Client: This site on Gp01 poses a mixed chemical problem: leucines and valines lie among acidic and basic side chains, so a binder has to cover greasy patches while accommodating both kinds of charge. My binder is an antibody Fv.

The target sequence is: MLRSTMKEGQTMTQSGIDWREVLFDLRRLDLMPKDVARELRGVISEAAVRAYTEEVREPSHVRGELILDLWCEKTGKRREDAPRRPLLLRSNPLARVVRA

The starting heavy and light chains are: VH: DVQLQESGPSLVKPSQTLSLTCSVTGDTVSSGWWSWIRKFPGNRLEYMGYVLFYGLTSYNPSLKSRISITRDTSKNQYYLDLNSVTTEDTATYYCANWAFGYWGQGTLVTVSA VL: DIVLTQSPATLSVTPGNSVSLSCRASQSVSTVFHWYQQKSHESPRLLIKAASTRDSGIPSRFSGSGSGTDFTLSINSVETEDFGMYFCQQNRGLTRTFGGGTKLEIK

In silico complex, binder last:
């Protein structure tokens, strides 16, 4: 679990979608990567779904929108409730990590 | 807020094509899952199909040879065309967004000679 | 297609009493399963999503349970505003399907 940390001169902002967790929600519903690919009419291959789940790469915006639509349809969750990861923003050279 | 509104004829003759429009405000039809559902006399609901933001469609197999769902992103509308209708197609037709909360008010279409 | 069978078709209840509505799927839908309410002259309203999660604004007297093939909607202490049609729906299969509905009416 990633802890959010706030330090002077540095802020944490909400990062993009946690694609691994989105796809695991589907897997918990017995939608394996092959099932996800089938539901999306092959626009996203089984291999690509596995790569997103294993965090080898992230989906493009277009593919991400398809995955989110499927996730909403299958889980009943709202789009705004999709899992997200914190994103550490780089600050000026006065970053606390250097001084600590 | 997302709002959906069905429009089109309330009376269609057998063998003709039933054509309905869903006008959407508060969201864009260029993204999301946009569906048609109908409710028959006697309260039976039937899922008819959907269109996605890439124009991908999925239709109920019972309707596949007769149904077409399309969209026009410039007008923010999507459409139902049901060919070769019979009196058994008399129903209240709803457009709905896939996220479980957005339904139009419904429009009754009667098919009779 | 996955067939959803709702029972009973009609359920008569005196306000204040509790009821349970049943929906059975012809094959497993896991929890990709939802409940809708439709009152006269209204569009359907989502009540319960993912088998057991109340949608926003739904009173706590509504609850859902089940997974796989057998699902139950429970209404504790039915109020007069609760009368109407209740439909189950599944999205696990390639084609979304609805149950035939249960009419909840005043006894």
């Amino acid at each position: 679990m990633l802890r959010s940390t706030m330090k002077e001169g540095q802020t944490m902002t909400q990062s993009g979608i946690d694609w691994r967790e989105v796809l695991f929600d589907l897997r918990r519903l017995d939608l394996m990567p092959k099932d996800v690919a089938r539901e999306l009419r092959g626009v996203i291959s089984e291999a690509a779904v596995r790569a997103y789940t294993e965090e080898v790469r992230e989906p493009s915006h277009v593919r991400g929108e398809l995955i989110l639509d499927l996730w909403c349809e299958k889980t009943g969750k709202r789009r705004e409730d999709a899992p997200r990861r914190p994103l550490l923003l780089r600050s000026n050279p006065l970053a606390r990590v250097v001084r600590a | 807020d997302v709002q959906l509104q069905e429009s089109g004829p309330s009376l269609v003759k057998p063998s003709q094509t039933l054509s309905l429009t869903c006008s959407v405000t508060g969201d864009t039809v260029s993204s999301g899952w946009w569906s048609w559902i109908r409710k028959f006399p006697g309260n039976r609901l039937e899922y008819m199909g959907y269109v996605l933001f890439y124009g991908l469609t999925s239709y109920n197999p019972s309707l596949k040879s007769r149904i077409s769902i399309t969209r026009d992103t410039s007008k923010n509308q999507y459409y139902l065309d049901l060919n070769s209708v019979t009196t058994e197609d008399t129903a209240t037709y709803y457009c709905a967004n896939w996220a479980f909360g957005y339904w139009g008010q419904g429009t009754l279409v009667t098919v009779s000679a | 297609d996955i067939v959803l069978t709702q029972s009973p078709a009609t359920l008569s209840v005196t306000p204040g009493n509790s009821v349970s509505l049943s929906c059975r799927a012809s094959q497993s839908v896991s929890t990709v399963f939802h409940w809708y309410q439709q009152k006269s002259h209204e569009s359907p309203r989502l009540l319960i999503k993912a088998a057991s999660t109340r949608d926003s604004g739904i009173p706590s007297r509504f609850s859902g349970s089940g997974s796989g093939t057998d699902f139950t909607l429970s209404i504790n202490s039915v109020e007069t505003e609760d009368f109407g049609m209740y439909f189950c729906q599944q999205n696990r299969g390639l084609t979304r399907t609805f149950g035939g509905g249960t009419k909840l009416e005043i006894k």

Consultant: All structures and binding effects here are computed estimates, untested by experiment. Numbering runs sequentially along each chain, not by an antibody scheme. Binder residues are marked heavy or light, and each mutant is compared with the parent sequence, meaning the best design so far.

Client: Light Val32, in CDR-L1, rests against target Leu29 and Lys74. If I introduce Val32 to Arg, what happens to binding?

Consultant: Predicted binding decreases. The mutant has no reliable placement on the target, so its contacts are unknown. A long cation probably suits a spot between a leucine and a lysine poorly.

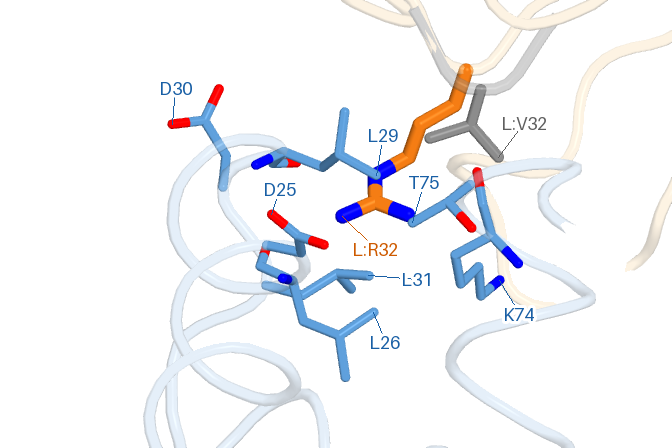
Light Val32 to Arg, overlaid on the parent's pose near target Leu29 and Lys74, with the old side chain gray, the new one orange and target residues blue. Throughout, dashed lines are the polar contacts of just the one model drawn; the discussion ignores those that don't recur across predictions.

Client: Light Lys49, in the framework, lies against target Gly76, with the like charge of Arg78 nearby. What does Lys49 to His do to affinity?

Consultant: It leaves predicted affinity about the same, so the lysine stays. The modeled pose is uncertain, and I cannot say what the histidine touches.

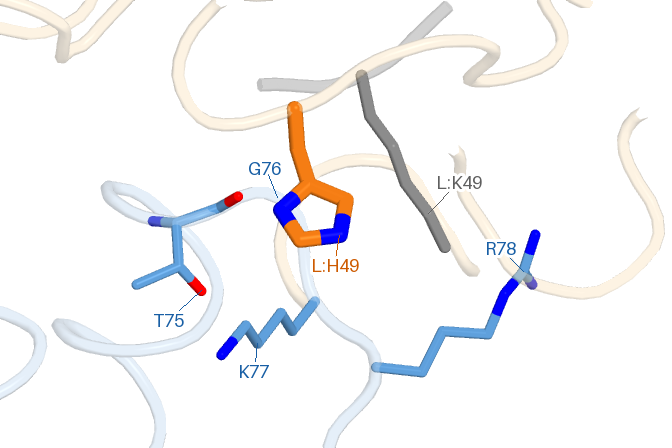
Light Lys49 to His, with target Thr75, Gly76, Lys77 and Arg78.

Client: Light Gly93, in CDR-L3, only grazes target Glu39 and Lys74. What is the expected affinity change for Gly93 to Ser?

Consultant: A large predicted increase, and this mutant becomes the parent sequence. Serine still only grazes those residues. However, light Arg92 gains a backbone hydrogen bond to target Lys74 and no longer sits near target Arg38, while heavy Leu56 meets target Val43. Replacing a flexible glycine may steady the loop and help its neighbors settle.

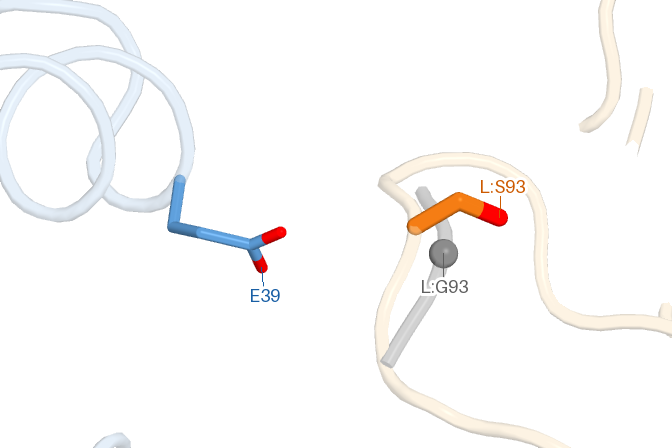
Light Gly93 to Ser, with target Glu39.

Client: Heavy Gly32, in CDR-H1, hydrogen-bonds through its backbone to target Asp69. Light Lys49 now touches target Gly76 and bonds to its backbone. Do heavy Gly32 to Ser and light Lys49 to Met together reduce affinity?

Consultant: Yes, predicted affinity falls sharply, and no dependable pose emerges. Methionine cannot make the lysine's hydrogen bond, which may contribute, but the effects of the two swaps cannot be separated.

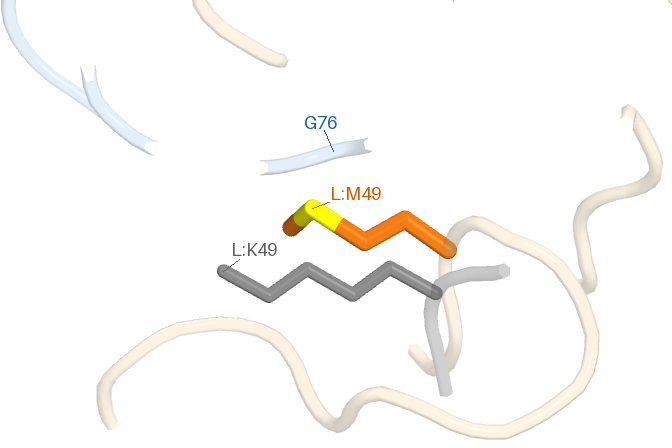
Light Lys49 to Met, with target Gly76.

Client: Light Arg92, in CDR-L3, bonds to the backbone of target Asp30, touches Leu31, forms a salt bridge with Asp35 and bonds through its own backbone to Lys74. Identify the impact of Arg92 to Lys on binding strength.

Consultant: Predicted binding strength increases, and the swap joins the parent sequence. Lysine lies against target Asp30 and Leu31 and keeps the Lys74 bond, although the salt bridge and the Asp30 bond go. A slimmer cation may simply fit this loop better.

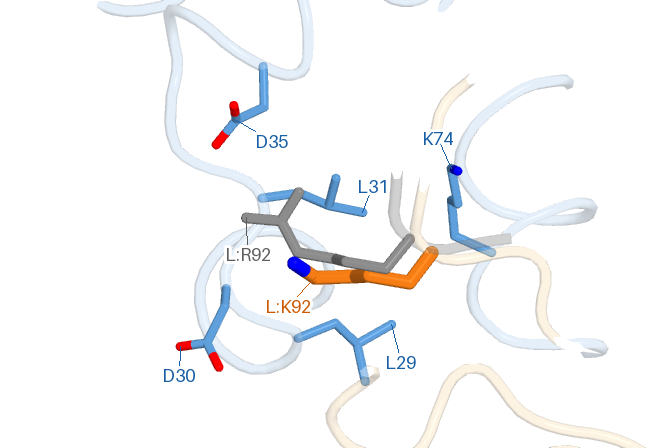
Light Arg92 to Lys, with target Leu29, Asp30, Leu31, Asp35 and Lys74.

Client: Light Ser56, in CDR-L2, brushes target Arg78. Light Asn91, in CDR-L3, hydrogen-bonds to target Glu73 and, through its backbone, to Lys74. What happens with Ser56 to Met plus Asn91 to Gln?

Consultant: Predicted binding stays put, and neither swap is kept. Methionine finds no lasting contact. Glutamine retains both bonds, rests against target Glu73 and also bonds to its backbone, but those additions bring the pair no net benefit.

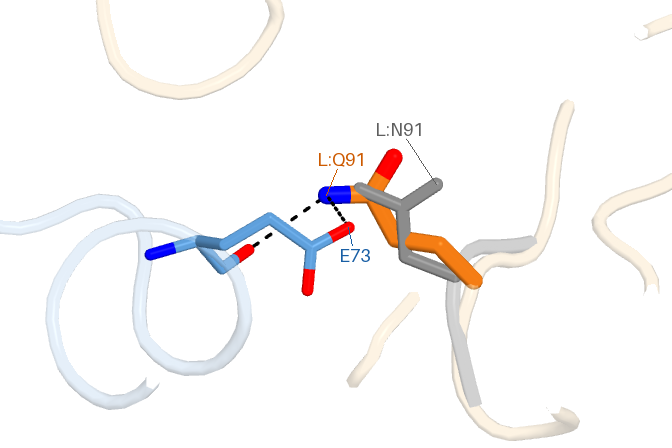
Light Asn91 to Gln, with target Glu73.

Client: Heavy Trp33, in CDR-H1, covers target Asp69, Leu70 and Glu73 and bonds to the Asp69 backbone. What does Trp33 to Glu do to affinity?

Consultant: It reduces predicted affinity. Glutamate touches only target Glu73, setting acid against acid, and heavy Phe53 loses contact with target Val62 and Glu65. Repulsion and the loss of a broad ring over this helix are the likely causes.

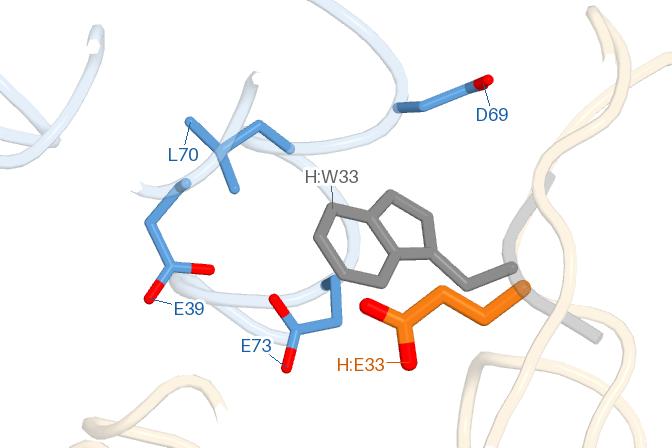
Heavy Trp33 to Glu, with target Glu39, Asp69, Leu70 and Glu73.

Client: Heavy Tyr50, in CDR-H2, skims target Glu39, while light Val32 sits against target Leu29 and Lys74. What change is expected for heavy Tyr50 to Trp with light Val32 to Thr?

Consultant: A large decrease in predicted affinity. Tryptophan still only skims Glu39, and threonine makes little contact with valine's partners. Heavy Trp33 loses its bond to target Asp69, although heavy Leu52 reaches target Leu66 and light Asn91 bonds to the target Glu73 backbone. Poorer nonpolar contact at light position 32 would fit the arginine result, but the bulky tryptophan could also be responsible.

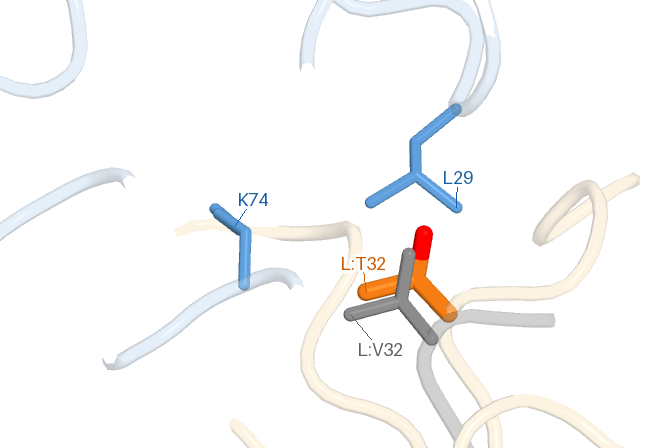
Light Val32 to Thr, with target Leu29 and Lys74.

Client: Given its marginal contact with target Glu39, does swapping heavy Tyr50 to Asn reduce affinity?

Consultant: No, predicted affinity seems steady, and the parent sequence stands. Asparagine has no persistent target contact, while light Asn91 settles against target Glu73. The tyrosine ring apparently contributes little.

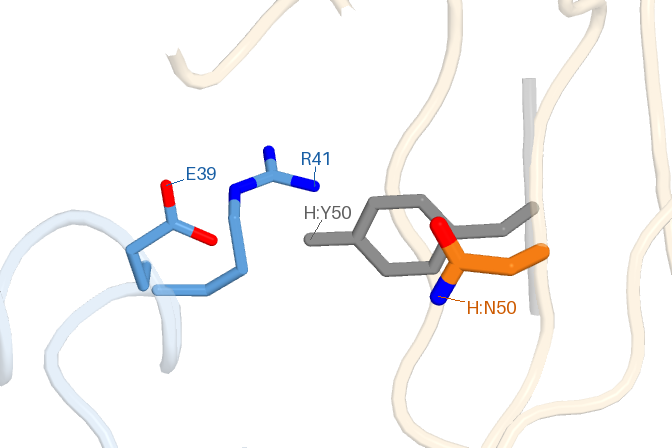
Heavy Tyr50 to Asn, with target Glu39 and Arg41.

Client: Heavy Ser31, in CDR-H1, grazes target Asp69, and heavy Trp33 spans target Asp69, Leu70 and Glu73, bonding to the Asp69 backbone. Identify the impact of Ser31 to Arg with Trp33 to Tyr.

Consultant: Predicted binding strength increases, and both swaps enter the parent sequence. Tyrosine covers the same residues without the hydrogen bond, and light Ser30 gains a bond to the target Leu29 backbone. The arginine lies near target Arg79, a like charge, so the contacts do not readily explain the gain. An aromatic ring seems to suit heavy position 33, but neither swap can be credited alone.

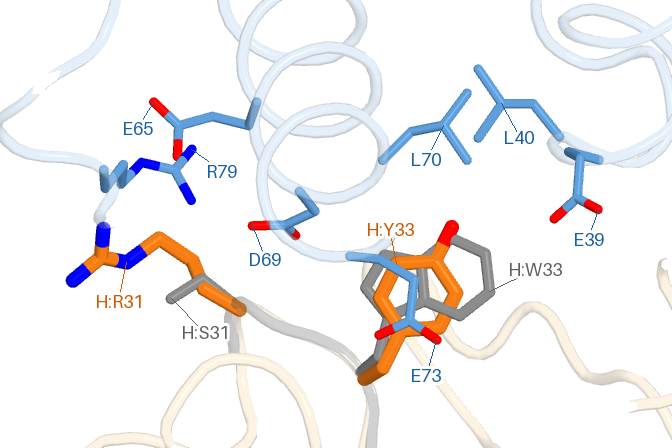
Heavy Trp33 to Tyr and Ser31 to Arg, with target Asp69, Leu70, Glu73 and Arg79 among the residues drawn.

Client: Light Leu94, in CDR-L3, leans on target Glu39. If I introduce Leu94 to Thr, what happens?

Consultant: Predicted binding holds level, so leucine stays. Threonine hydrogen-bonds to Glu39 through both side chain and backbone. Those bonds may only repay the lost nonpolar contact and the cost of displacing water.

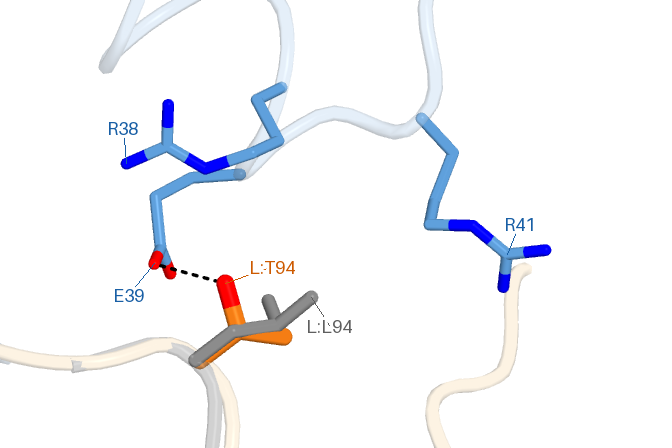
Light Leu94 to Thr, with target Arg38, Glu39 and Arg41.

Client: Light Asn91 bonds to target Glu73 and, by its backbone, to Lys74. What does Asn91 to Ser do to affinity?

Consultant: It leaves predicted affinity alone, and the swap is not adopted. Serine makes both bonds. Along with the glutamine mutant, this suggests that hydrogen bonding matters more here than side-chain length.

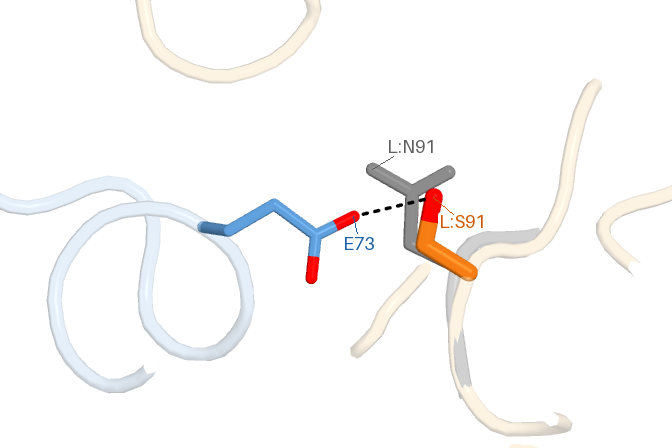
Light Asn91 to Ser, with target Glu73.

Client: Heavy Gly32 has its backbone bond to target Asp69. What is the expected affinity change for Gly32 to Tyr?

Consultant: None to speak of in the predictions, so glycine remains. Tyrosine keeps that bond, reaches target Cys72 and Arg79, and bonds to the Arg79 backbone. Meanwhile heavy Leu56 loses target Val43, and light Ser30 loses its bond to target Leu29, perhaps canceling the gains. There is evidently room for a side chain, so crowding here is an unlikely explanation for the earlier serine and methionine result.

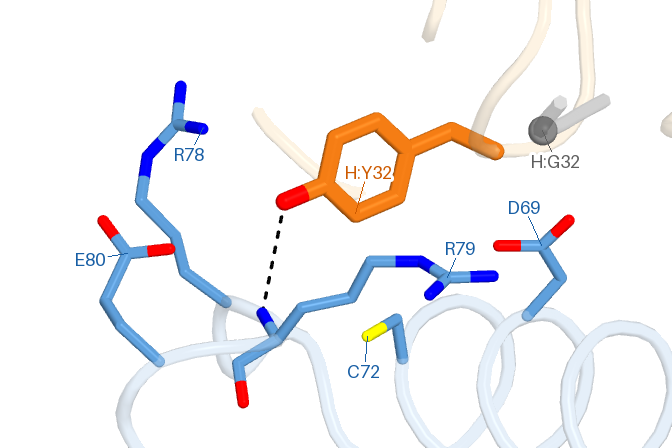
Heavy Gly32 to Tyr, with target Asp69, Cys72, Arg78, Arg79 and Glu80.

Client: Heavy Leu56, in CDR-H2, nestles against target Leu40, Arg41 and Val43. Light Lys92 touches target Asp30 and Leu31 and bonds by its backbone to Lys74. Does heavy Leu56 to Trp with light Lys92 to Glu reduce affinity?

Consultant: Yes, predicted affinity drops steeply, and the binder's placement becomes uncertain. Tryptophan may overfill the leucine's spot, and glutamate may be repelled by target Asp30. Either or both could account for it.

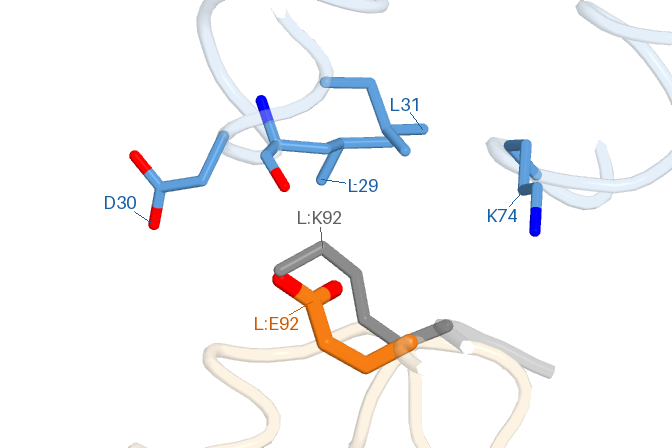
Light Lys92 to Glu, overlaid on the parent's pose, with target Leu29, Asp30, Leu31 and Lys74.

Client: Light Phe33, in CDR-L1, has no consistent target contact. Identify the impact of Phe33 to Leu.

Consultant: Predicted binding strength decreases. Leucine has no consistent contact either, so the interface offers no explanation. The phenylalanine may support the loop that presents light Val32.

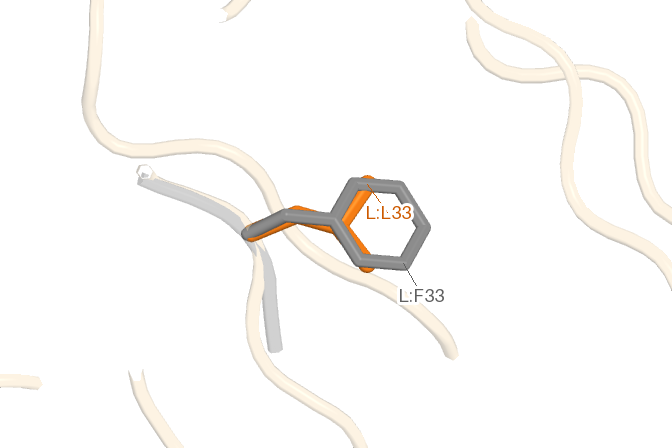
Light Phe33 to Leu, with no target residue close enough to draw.

Client: Heavy Tyr54, in CDR-H2, rests on target Val62. If I swap Tyr54 to Met, what happens to binding?

Consultant: Predicted binding is about unchanged, and tyrosine stays. Methionine also covers Val62, although light Ser30 loses its bond to target Leu29. Nonpolar contact seems sufficient here, with or without a ring.

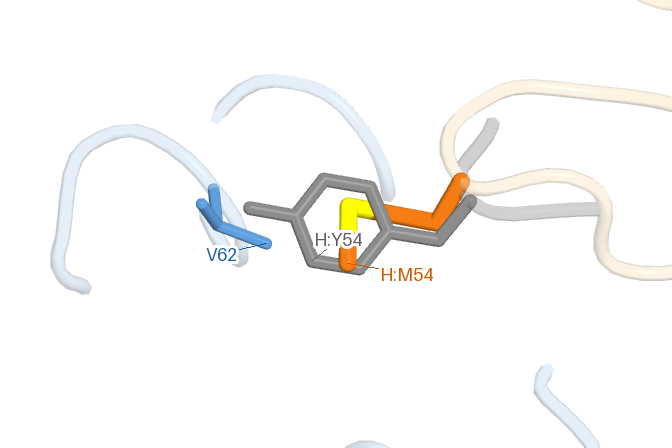
Heavy Tyr54 to Met, with target Val62.

Client: Which design is best overall?

Consultant: The one carrying light Gly93 to Ser, light Arg92 to Lys, heavy Ser31 to Arg and heavy Trp33 to Tyr. Its predicted binding is far better than the starting design's, and its interface is modeled with confidence.

Its sequence is: VH: DVQLQESGPSLVKPSQTLSLTCSVTGDTVSRGYWSWIRKFPGNRLEYMGYVLFYGLTSYNPSLKSRISITRDTSKNQYYLDLNSVTTEDTATYYCANWAFGYWGQGTLVTVSA VL: DIVLTQSPATLSVTPGNSVSLSCRASQSVSTVFHWYQQKSHESPRLLIKAASTRDSGIPSRFSGSGSGTDFTLSINSVETEDFGMYFCQQNKSLTRTFGGGTKLEIK

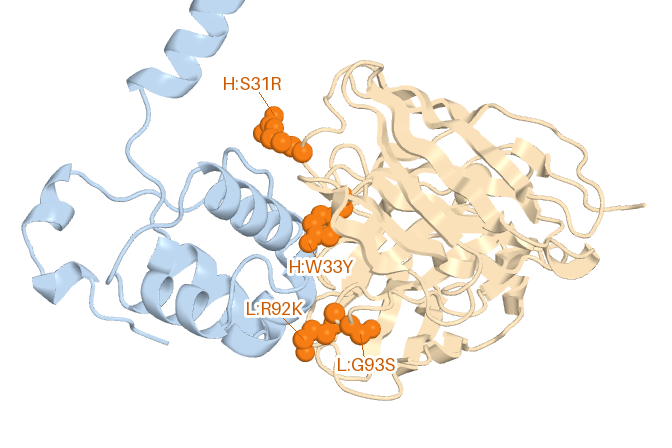
The final complex, with the target pale blue, the binder pale orange and the side chains that differ from the start as orange spheres.

Client: What does this target want from a binder?

Consultant: On the heavy chain, the predictions favor an aromatic at 33 over target Asp69, Leu70 and Glu73, with tyrosine there accompanied by Arg31. Nonpolar side chains cover the rest: heavy Phe53 and Tyr54 around target Val62, and heavy Leu56 against target Leu40 and Val43.

On the light chain, they favor valine at 32 against target Leu29 and Lys74, a hydrogen-bonding side chain at 91 for target Glu73, lysine at 92 beside target Asp30, and serine over glycine at 93. Light Arg96, never varied, forms salt bridges with target Glu39 and Glu73.

They argue against an acid at heavy 33, arginine at light 32, and shrinking light Phe33 to leucine. The paired swaps also counsel caution, though only jointly, over tryptophan at heavy 50 or 56, serine at heavy 32, and threonine at light 32, methionine at light 49 or glutamate at light 92. Extra hydrogen bonds alone are no guarantee of better predicted binding.